Researcher: The target is a glyoxalase/fosfomycin resistance/dioxygenase domain-containing protein from Bacillota: MQNKVRIMLYVSDVMQHAMFWQENFQADIVEEIDLQEGYKNIVLGLAPTIELSLFDKAFITKYSPEVADNVPSLMLYRTDFFELHERMAQAMEIVEVNGTQTFAFPDPDGHYFVVAKG

The starting binder is an antibody Fv, with VH and VL each numbered sequentially: VH: EVQLVQSGAEVKKPGESLKISCKGSGYDFTENGIGWVRQMPGKGLEWMGIIFPAGSDTRYSPSFQGQVTISADKSITTAYLQWSSLKASDTAMYYCARRDKSRGGALAYWGQGTLVTVSS VL: DIVMTQTPLSSPVTLGQPASISCRSSQSLGEDVGRTTLSWLQQRPGQPPRLLIYKASNRASGVPDRFSGSGAGTDFTLKISRVEAEDVGVYYCMQTFLNRFTFGGGTKVEIK

A model of the two together, with the target as the first chain:
Amino acid sequence: MQNKVRIMLYVSDVMQHAMFWQENFQADIVEEIDLQEGYKNIVLGLAPTIELSLFDKAFITKYSPEVADNVPSLMLYRTDFFELHERMAQAMEIVEVNGTQTFAFPDPDGHYFVVAKG
Amino acid sequence: EVQLVQSGAEVKKPGESLKISCKGSGYDFTENGIGWVRQMPGKGLEWMGIIFPAGSDTRYSPSFQGQVTISADKSITTAYLQWSSLKASDTAMYYCARRDKSRGGALAYWGQGTLVTVSS
Amino acid sequence: DIVMTQTPLSSPVTLGQPASISCRSSQSLGEDVGRTTLSWLQQRPGQPPRLLIYKASNRASGVPDRFSGSGAGTDFTLKISRVEAEDVGVYYCMQTFLNRFTFGGGTKVEIK
Repeated sequence: MQNKVRIMLYVSDVMQHAMFWQENFQADIVEEIDLQEGYKNIVLGLAPTIELSLFDKAFITKYSPEVADNVPSLMLYRTDFFELHERMAQAMEIVEVNGTQTFAFPDPDGHYFVVAKG
Repeated sequence: EVQLVQSGAEVKKPGESLKISCKGSGYDFTENGIGWVRQMPGKGLEWMGIIFPAGSDTRYSPSFQGQVTISADKSITTAYLQWSSLKASDTAMYYCARRDKSRGGALAYWGQGTLVTVSS
Repeated sequence: DIVMTQTPLSSPVTLGQPASISCRSSQSLGEDVGRTTLSWLQQRPGQPPRLLIYKASNRASGVPDRFSGSGAGTDFTLKISRVEAEDVGVYYCMQTFLNRFTFGGGTKVEIK
């Protein structure tokens, strides 16, 4: 085992969100787990020691309701910043924050994250 | 003014290679994706793939993955669609279209089309 | 893949009367019209496609106001309030999600 960070995302459609992260951030699937009642957990490799773990929000609401409304705030530093901005149709306009170029973007559920120029 | 100008009609035989072009003007070529769309005679529209010229990032429809190559040359603001070995079933009209980020990623500007006829 | 289903396949319409075209997606394209990725294209005979409506309800530049789009989620509609002779052609809905495009099968509008 090694030290790593796993970030939990609770989403309306696990496969749709997995495609979103794979297509935009090259976040390949590293783990796929069958859960009760036909639910599925998908874990994506976002960076060498950082993973996104996607759960259906309905599953989390049922079995762990105390965390079901948690949404992480992420700033993703990318060397392909401008290419990524062009590819993401719903990426907002580039703005400069404290000397760093950034843009916000929504996931398929409309939750916003930030990309910063790496 | 945004314009997409495609290369002229082609008549080819099965097994021949072909590369058709789409030259963009009136906008920053590197800030916009160029998609390719097939329309077989009397049929609807089929998306083939898209290229984002800045990083040469391409996405293909599963139906066309491995069947064609999409590329671009930023220095002459031109996108390309290429076959290594044409089939008679490739007979169709081929359009390029610019993806417009400000319009939700819609294909907002269209080339005039390139008719490709493949017959023995 | 997202499947787009258009109805009707053919819409013969008396000049000056309304036409309505339906498009249904196999997956939600967004409940907020500001994030909706649904567009409508017009293809007149012998011409390339032309963008009419983007983000479900926004008219593209130069498109007459007799064209209107509506809908969200999985169900979308294009309406022509008074069909004119120049409106003859095939109309396609188109979705774009993750830079993947899917077209509806098309609806032929013609004057009867």

Where do they meet?

Modeller: The Fv sits against two helical stretches of the target, one carrying Q16, M19, F20 and E23, the other H85, E86 and R87. It also reaches the target's loop from A89 to A91, and its P106 and P108. I mark binder residues VH or VL, so unmarked residues belong to the target. All the structures and binding effects we discuss are computed, and none is measured.

Researcher: Each round edits the best design so far, which we call the template. What does VH G104K do?

Modeller: It is predicted to weaken binding, so the starting design remains the template. This CDR-H3 glycine only grazes A89, and the lysine variant cannot be placed reliably on the target. The loop may need glycine's small size or flexibility, but that is an inference.

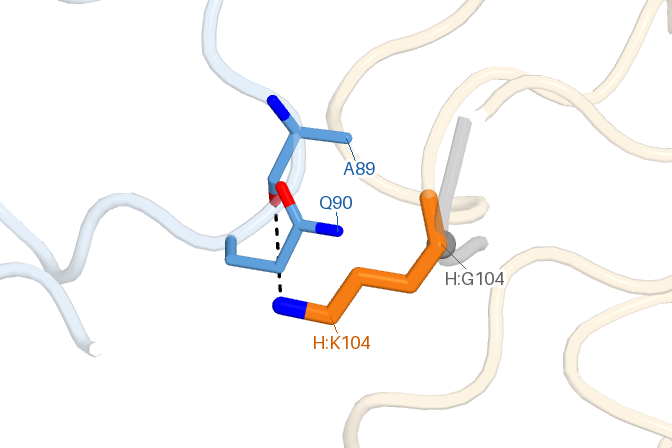
VH G104K beside target A89 and Q90, with the old side chain gray, the new one orange and target residues blue. The close-ups each come from a single predicted structure, whose polar contacts are dashed; some don't hold up in repeat predictions, and the text doesn't count them.

Researcher: What about VH A54R, in CDR-H2?

Modeller: This variant is expected to be a much stronger binder and becomes the template. Alanine hardly reaches E83, whereas arginine lies against both F82 and E83. Its length probably lets it cover more of the helix, and its positive charge may suit the acidic surroundings. The gain comes even though VH R99 loses its salt bridge to E86 and VL F97 loses its packing against P108.

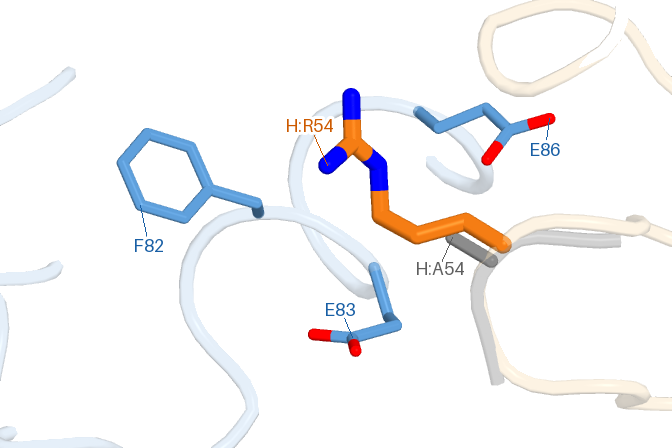
VH A54R with target F82, E83 and E86.

Researcher: How does VL N99E fare?

Modeller: The predicted effect is strongly negative, and the edit is dropped. The CDR-L3 asparagine hydrogen-bonds to the backbone of R87. Glutamate trades that for a bond from its own backbone to E23, placing two negative charges close together. VH R59 also loses its salt bridge to E23, so repulsion and lost polar contacts are plausible causes.

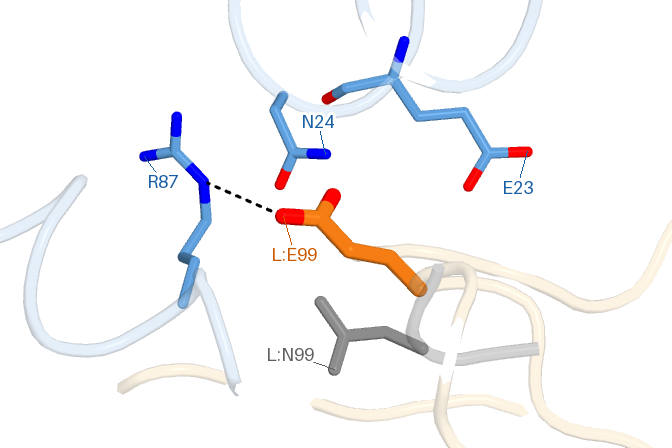
VL N99E with target E23, N24 and R87.

Researcher: And VL G34L, in CDR-L1?

Modeller: It is predicted to strengthen binding and joins VH A54R in the template. Glycine has no lasting contact, while leucine rests against P108, a good match between nonpolar surfaces. Its neighbours change partners too: VL V33 now packs against P106 and P108, and VL T36 hydrogen-bonds to Q90, while VL R35 lets go of Q90 and P106. The benefit may come from this whole rearrangement.

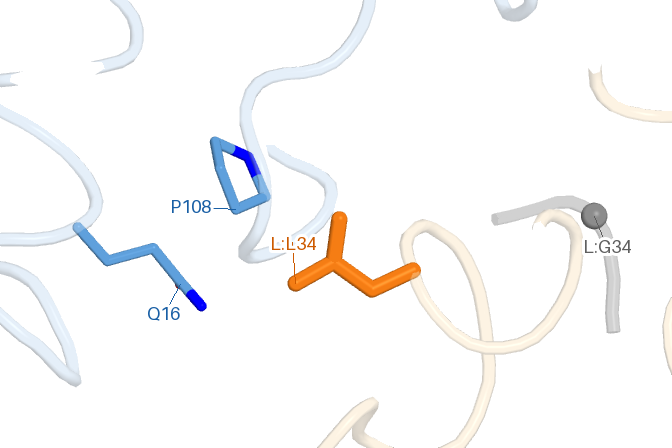
VL G34L with target Q16 and P108, the old binder overlaid on the new pose.

Researcher: What happens with VL T37A, further along that loop?

Modeller: It is far inferior by the score, so threonine stays. Threonine only brushes Q90 and alanine makes no steady contact, a difference too small to explain the result. However, VL V33 loses P106, VL L34 loses P108 and VL F97 loses Q16, and new contacts elsewhere do not compensate. The threonine may help hold the loop in shape.

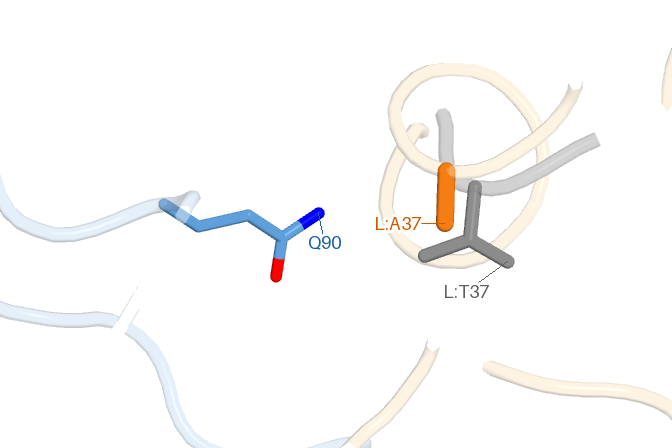
VL T37A with target Q90.

Researcher: What does VL F97W do in CDR-L3?

Modeller: The predicted effect is positive, and the edit is carried forward. In the template entering this round, phenylalanine contacts Q16 and P108. Tryptophan keeps P108 and exchanges Q16 for F20, so its larger ring plausibly bridges two hydrophobic surfaces. The backbone of VH G33 also gains a hydrogen bond to E86.

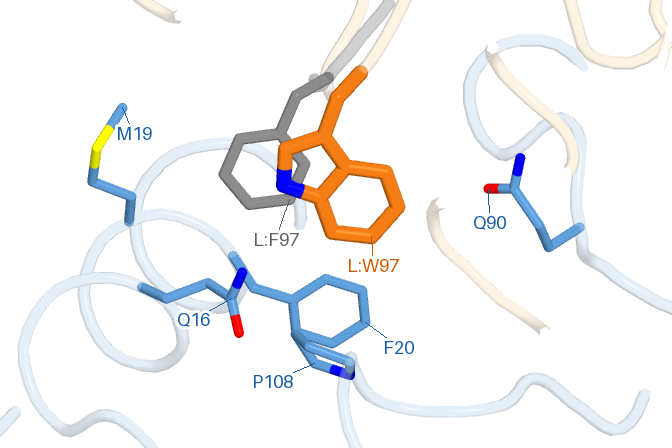
VL F97W with target Q16, M19, F20, Q90 and P108.

Researcher: Back in CDR-L1, what about VL L34N?

Modeller: That variant is expected to be a weaker binder, so leucine is retained. Asparagine is similar in size but polar, and it does not keep the contact with P108. VL R35 returns to Q90, while VL T36 loses its bond there, VL V33 leaves P106 and VL W97 leaves F20. Together with the glycine result, this suggests that a nonpolar side chain here anchors the loop.

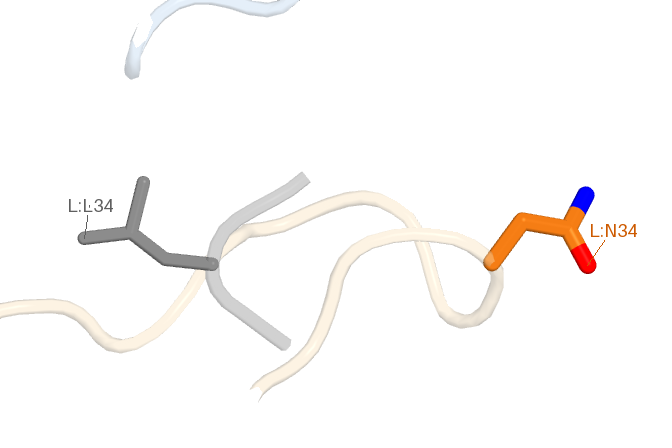
VL L34N, the old binder overlaid on the new pose, with no target residue near enough to draw.

Researcher: How does VH E31N, in CDR-H1, compare?

Modeller: Predicted binding is essentially unchanged, and the template keeps glutamate. Both side chains only skim E86, so removing the negative charge seems to relieve little repulsion.

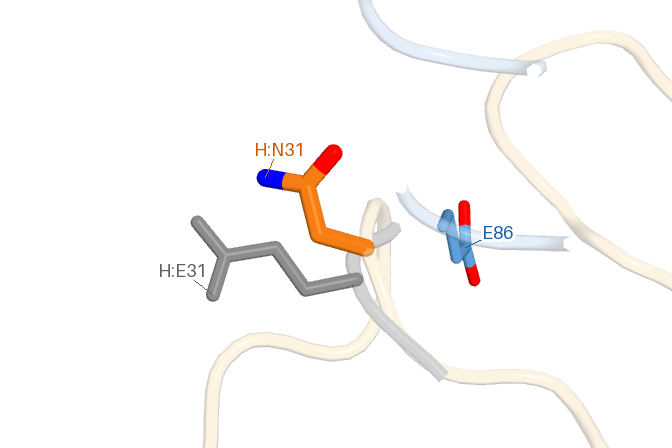
VH E31N with target E86.

Researcher: What is the outcome for VL T36I?

Modeller: It is predicted to weaken binding greatly and is not kept. Isoleucine is branched like threonine but has no hydroxyl, and the hydrogen bond to Q90 disappears with no steady contact in its place. VL V33 loses P106, VL L34 loses P108 and VL W97 loses F20, as VL R35 settles against Q90 and P106. That bond may therefore support the surrounding packing.

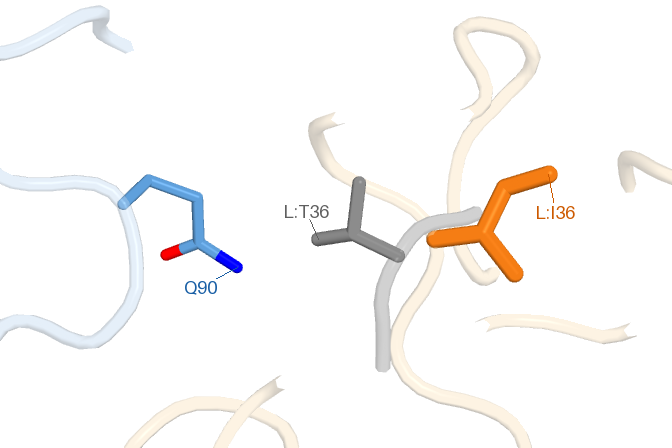
VL T36I with target Q90.

Researcher: And reversing a charge with VH E31R?

Modeller: It is about level with the template by the score, so the template stands. Arginine, like glutamate, makes only glancing contact with E86, and the VH G33 bond to E86 is lost at no evident cost. Acidic, neutral and basic residues fare alike here, as might be expected at the rim of an interface.

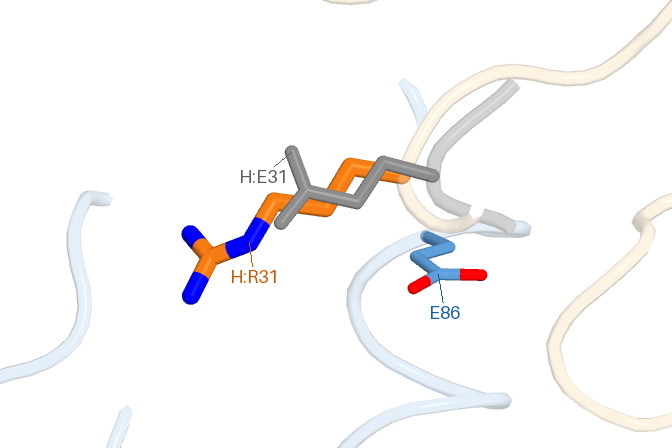
VH E31R with target E86.

Researcher: What about VH K101D, in CDR-H3?

Modeller: A much weaker binder is expected, and lysine stays. It lies along H85 and A89 and hydrogen-bonds to the backbone of A91. The aspartate variant has no trustworthy pose, so its contacts are unknown, but a short acid offers neither lysine's reach nor its hydrogen-bond donor.

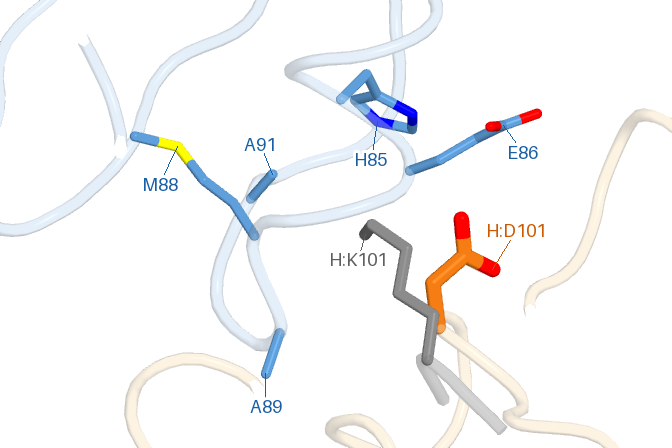
VH K101D with target H85, E86, M88, A89 and A91.

Researcher: How does VH F52K come out?

Modeller: By the score it is far inferior, and it is set aside. The CDR-H2 phenylalanine presses against E86 and R87, whereas with lysine the placement of the Fv is uncertain. Charged residues also have nonpolar stems, which a flat ring can cover. Lysine probably covers them poorly and may repel R87.

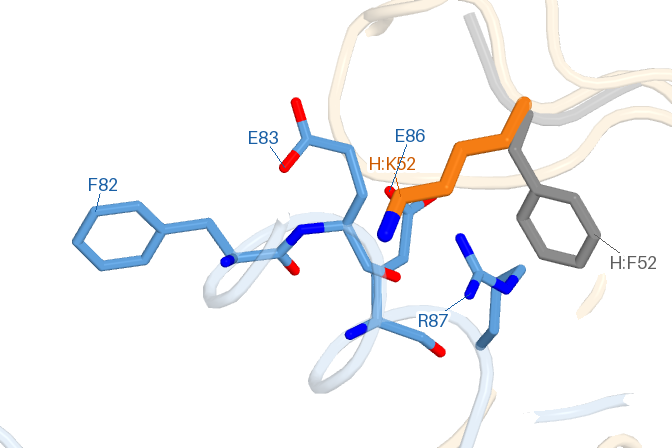
VH F52K with target F82, E83, E86 and R87, the variant overlaid on the earlier design's pose.

Researcher: What does a nonpolar side chain do in VH K101L?

Modeller: The predicted effect is large and negative, leaving the template as it is. No reliable pose emerges. Leucine could in principle mimic some of lysine's packing against H85 and A89, but its side chain cannot bond to the A91 backbone.

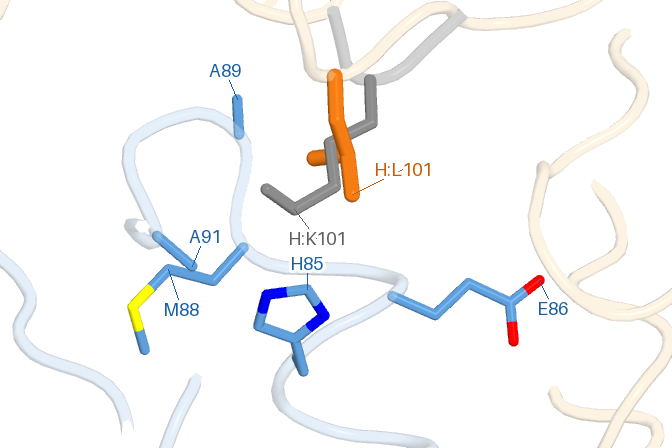
VH K101L with target H85, E86, M88, A89 and A91.

Researcher: And an aromatic one, in VH K101Y?

Modeller: It too is predicted to weaken binding sharply and is dropped, again without a dependable pose. Tyrosine can donate a hydrogen bond, but it is bulky, rigid and uncharged. The substitutions together suggest that passing H85 and A89 to reach A91 takes a slender, flexible chain with a positive tip.

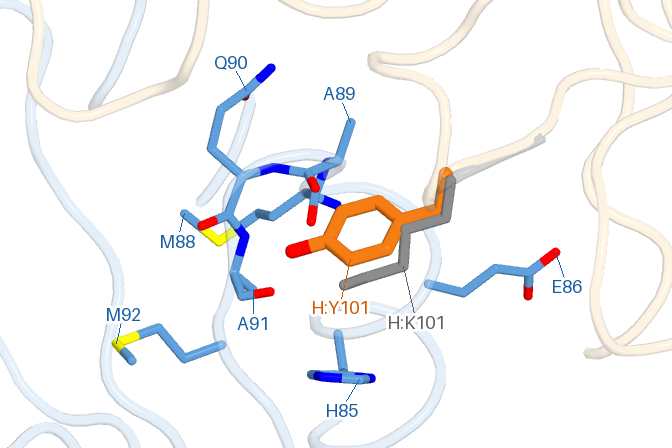
VH K101Y with target H85, E86, M88, A89, Q90, A91 and M92, the variant overlaid on the earlier design's pose.

Researcher: What happens with VH R99E, in the same loop?

Modeller: This is expected to be a far weaker binder, so arginine remains. Arginine hydrogen-bonds to the backbones of E86 and R87, at the end of the helix where exposed carbonyls favor a positive donor. Glutamate cannot donate such bonds and scarcely meets E86. The bonds from VH G33 to E86, VH K101 to A91 and VL T36 to Q90 also go, and the contacts gained elsewhere apparently cannot make up for them.

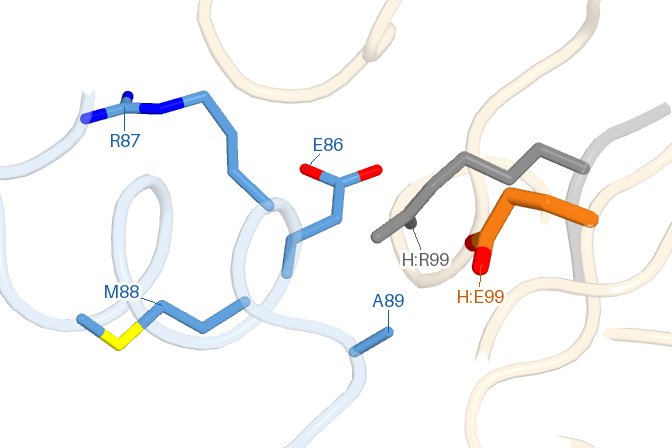
VH R99E with target E86, R87, M88 and A89.

Researcher: How about VH T30K, in CDR-H1?

Modeller: The predicted effect is roughly neutral, and the template is unchanged. Threonine is only just in touch with E86, and lysine finds no steady partner, so little appears to be lost or gained.

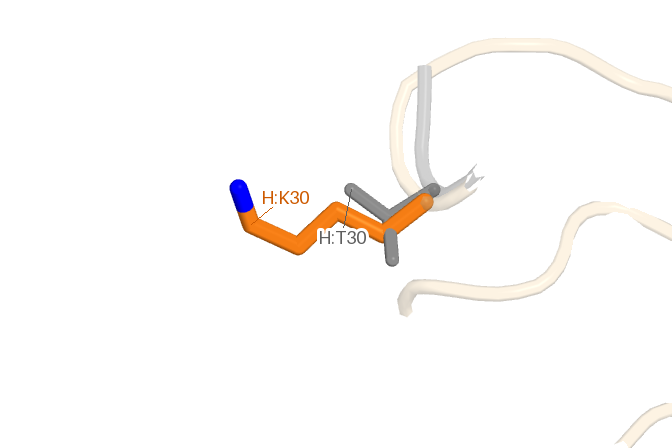
VH T30K, with no target residue near enough to draw.

Researcher: Which design ranks best overall?

Modeller: The one combining VH A54R with VL G34L/F97W. It is expected to be a much stronger binder than the start, and its interface is modelled with confidence. Its sequence is: VH: EVQLVQSGAEVKKPGESLKISCKGSGYDFTENGIGWVRQMPGKGLEWMGIIFPRGSDTRYSPSFQGQVTISADKSITTAYLQWSSLKASDTAMYYCARRDKSRGGALAYWGQGTLVTVSS VL: DIVMTQTPLSSPVTLGQPASISCRSSQSLGEDVLRTTLSWLQQRPGQPPRLLIYKASNRASGVPDRFSGSGAGTDFTLKISRVEAEDVGVYYCMQTWLNRFTFGGGTKVEIK

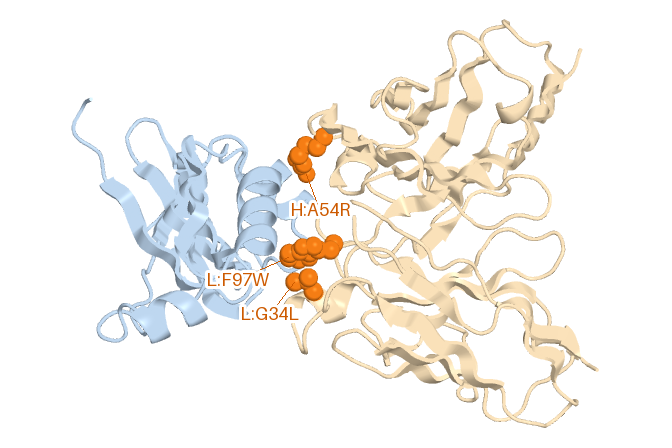
The whole final complex, target pale blue and binder pale orange, with the side chains changed by VH A54R and VL G34L/F97W as orange spheres.

Researcher: So what does this target want from a binder?

Modeller: Along the stretch from F82 to A91, the predictions favor close packing and donors for the target's backbone. That means a long arginine at VH 54, an aromatic ring at VH 52, and hydrogen bonds from VH R99, VH K101 and VL N99.

On the nonpolar surface formed by M19, F20, P106 and P108, they favor leucine at VL 34 and tryptophan at VL 97, with VL T36 bonding to Q90 nearby. VL V33 and VL L98 add packing, VH R59 and VL R100 form salt bridges with E23, and VH D57 pairs with R87, although no edit tests those binder positions.

The predictions argue against acids at VL 99 or VH 99, lysine at VH 52 or VH 104, replacing VH K101, and swapping VL T36 or VL T37 for nonpolar residues. Changing the charge at VH 30 or VH 31 is predicted to make little difference, probably because those side chains lie at the edge of the site.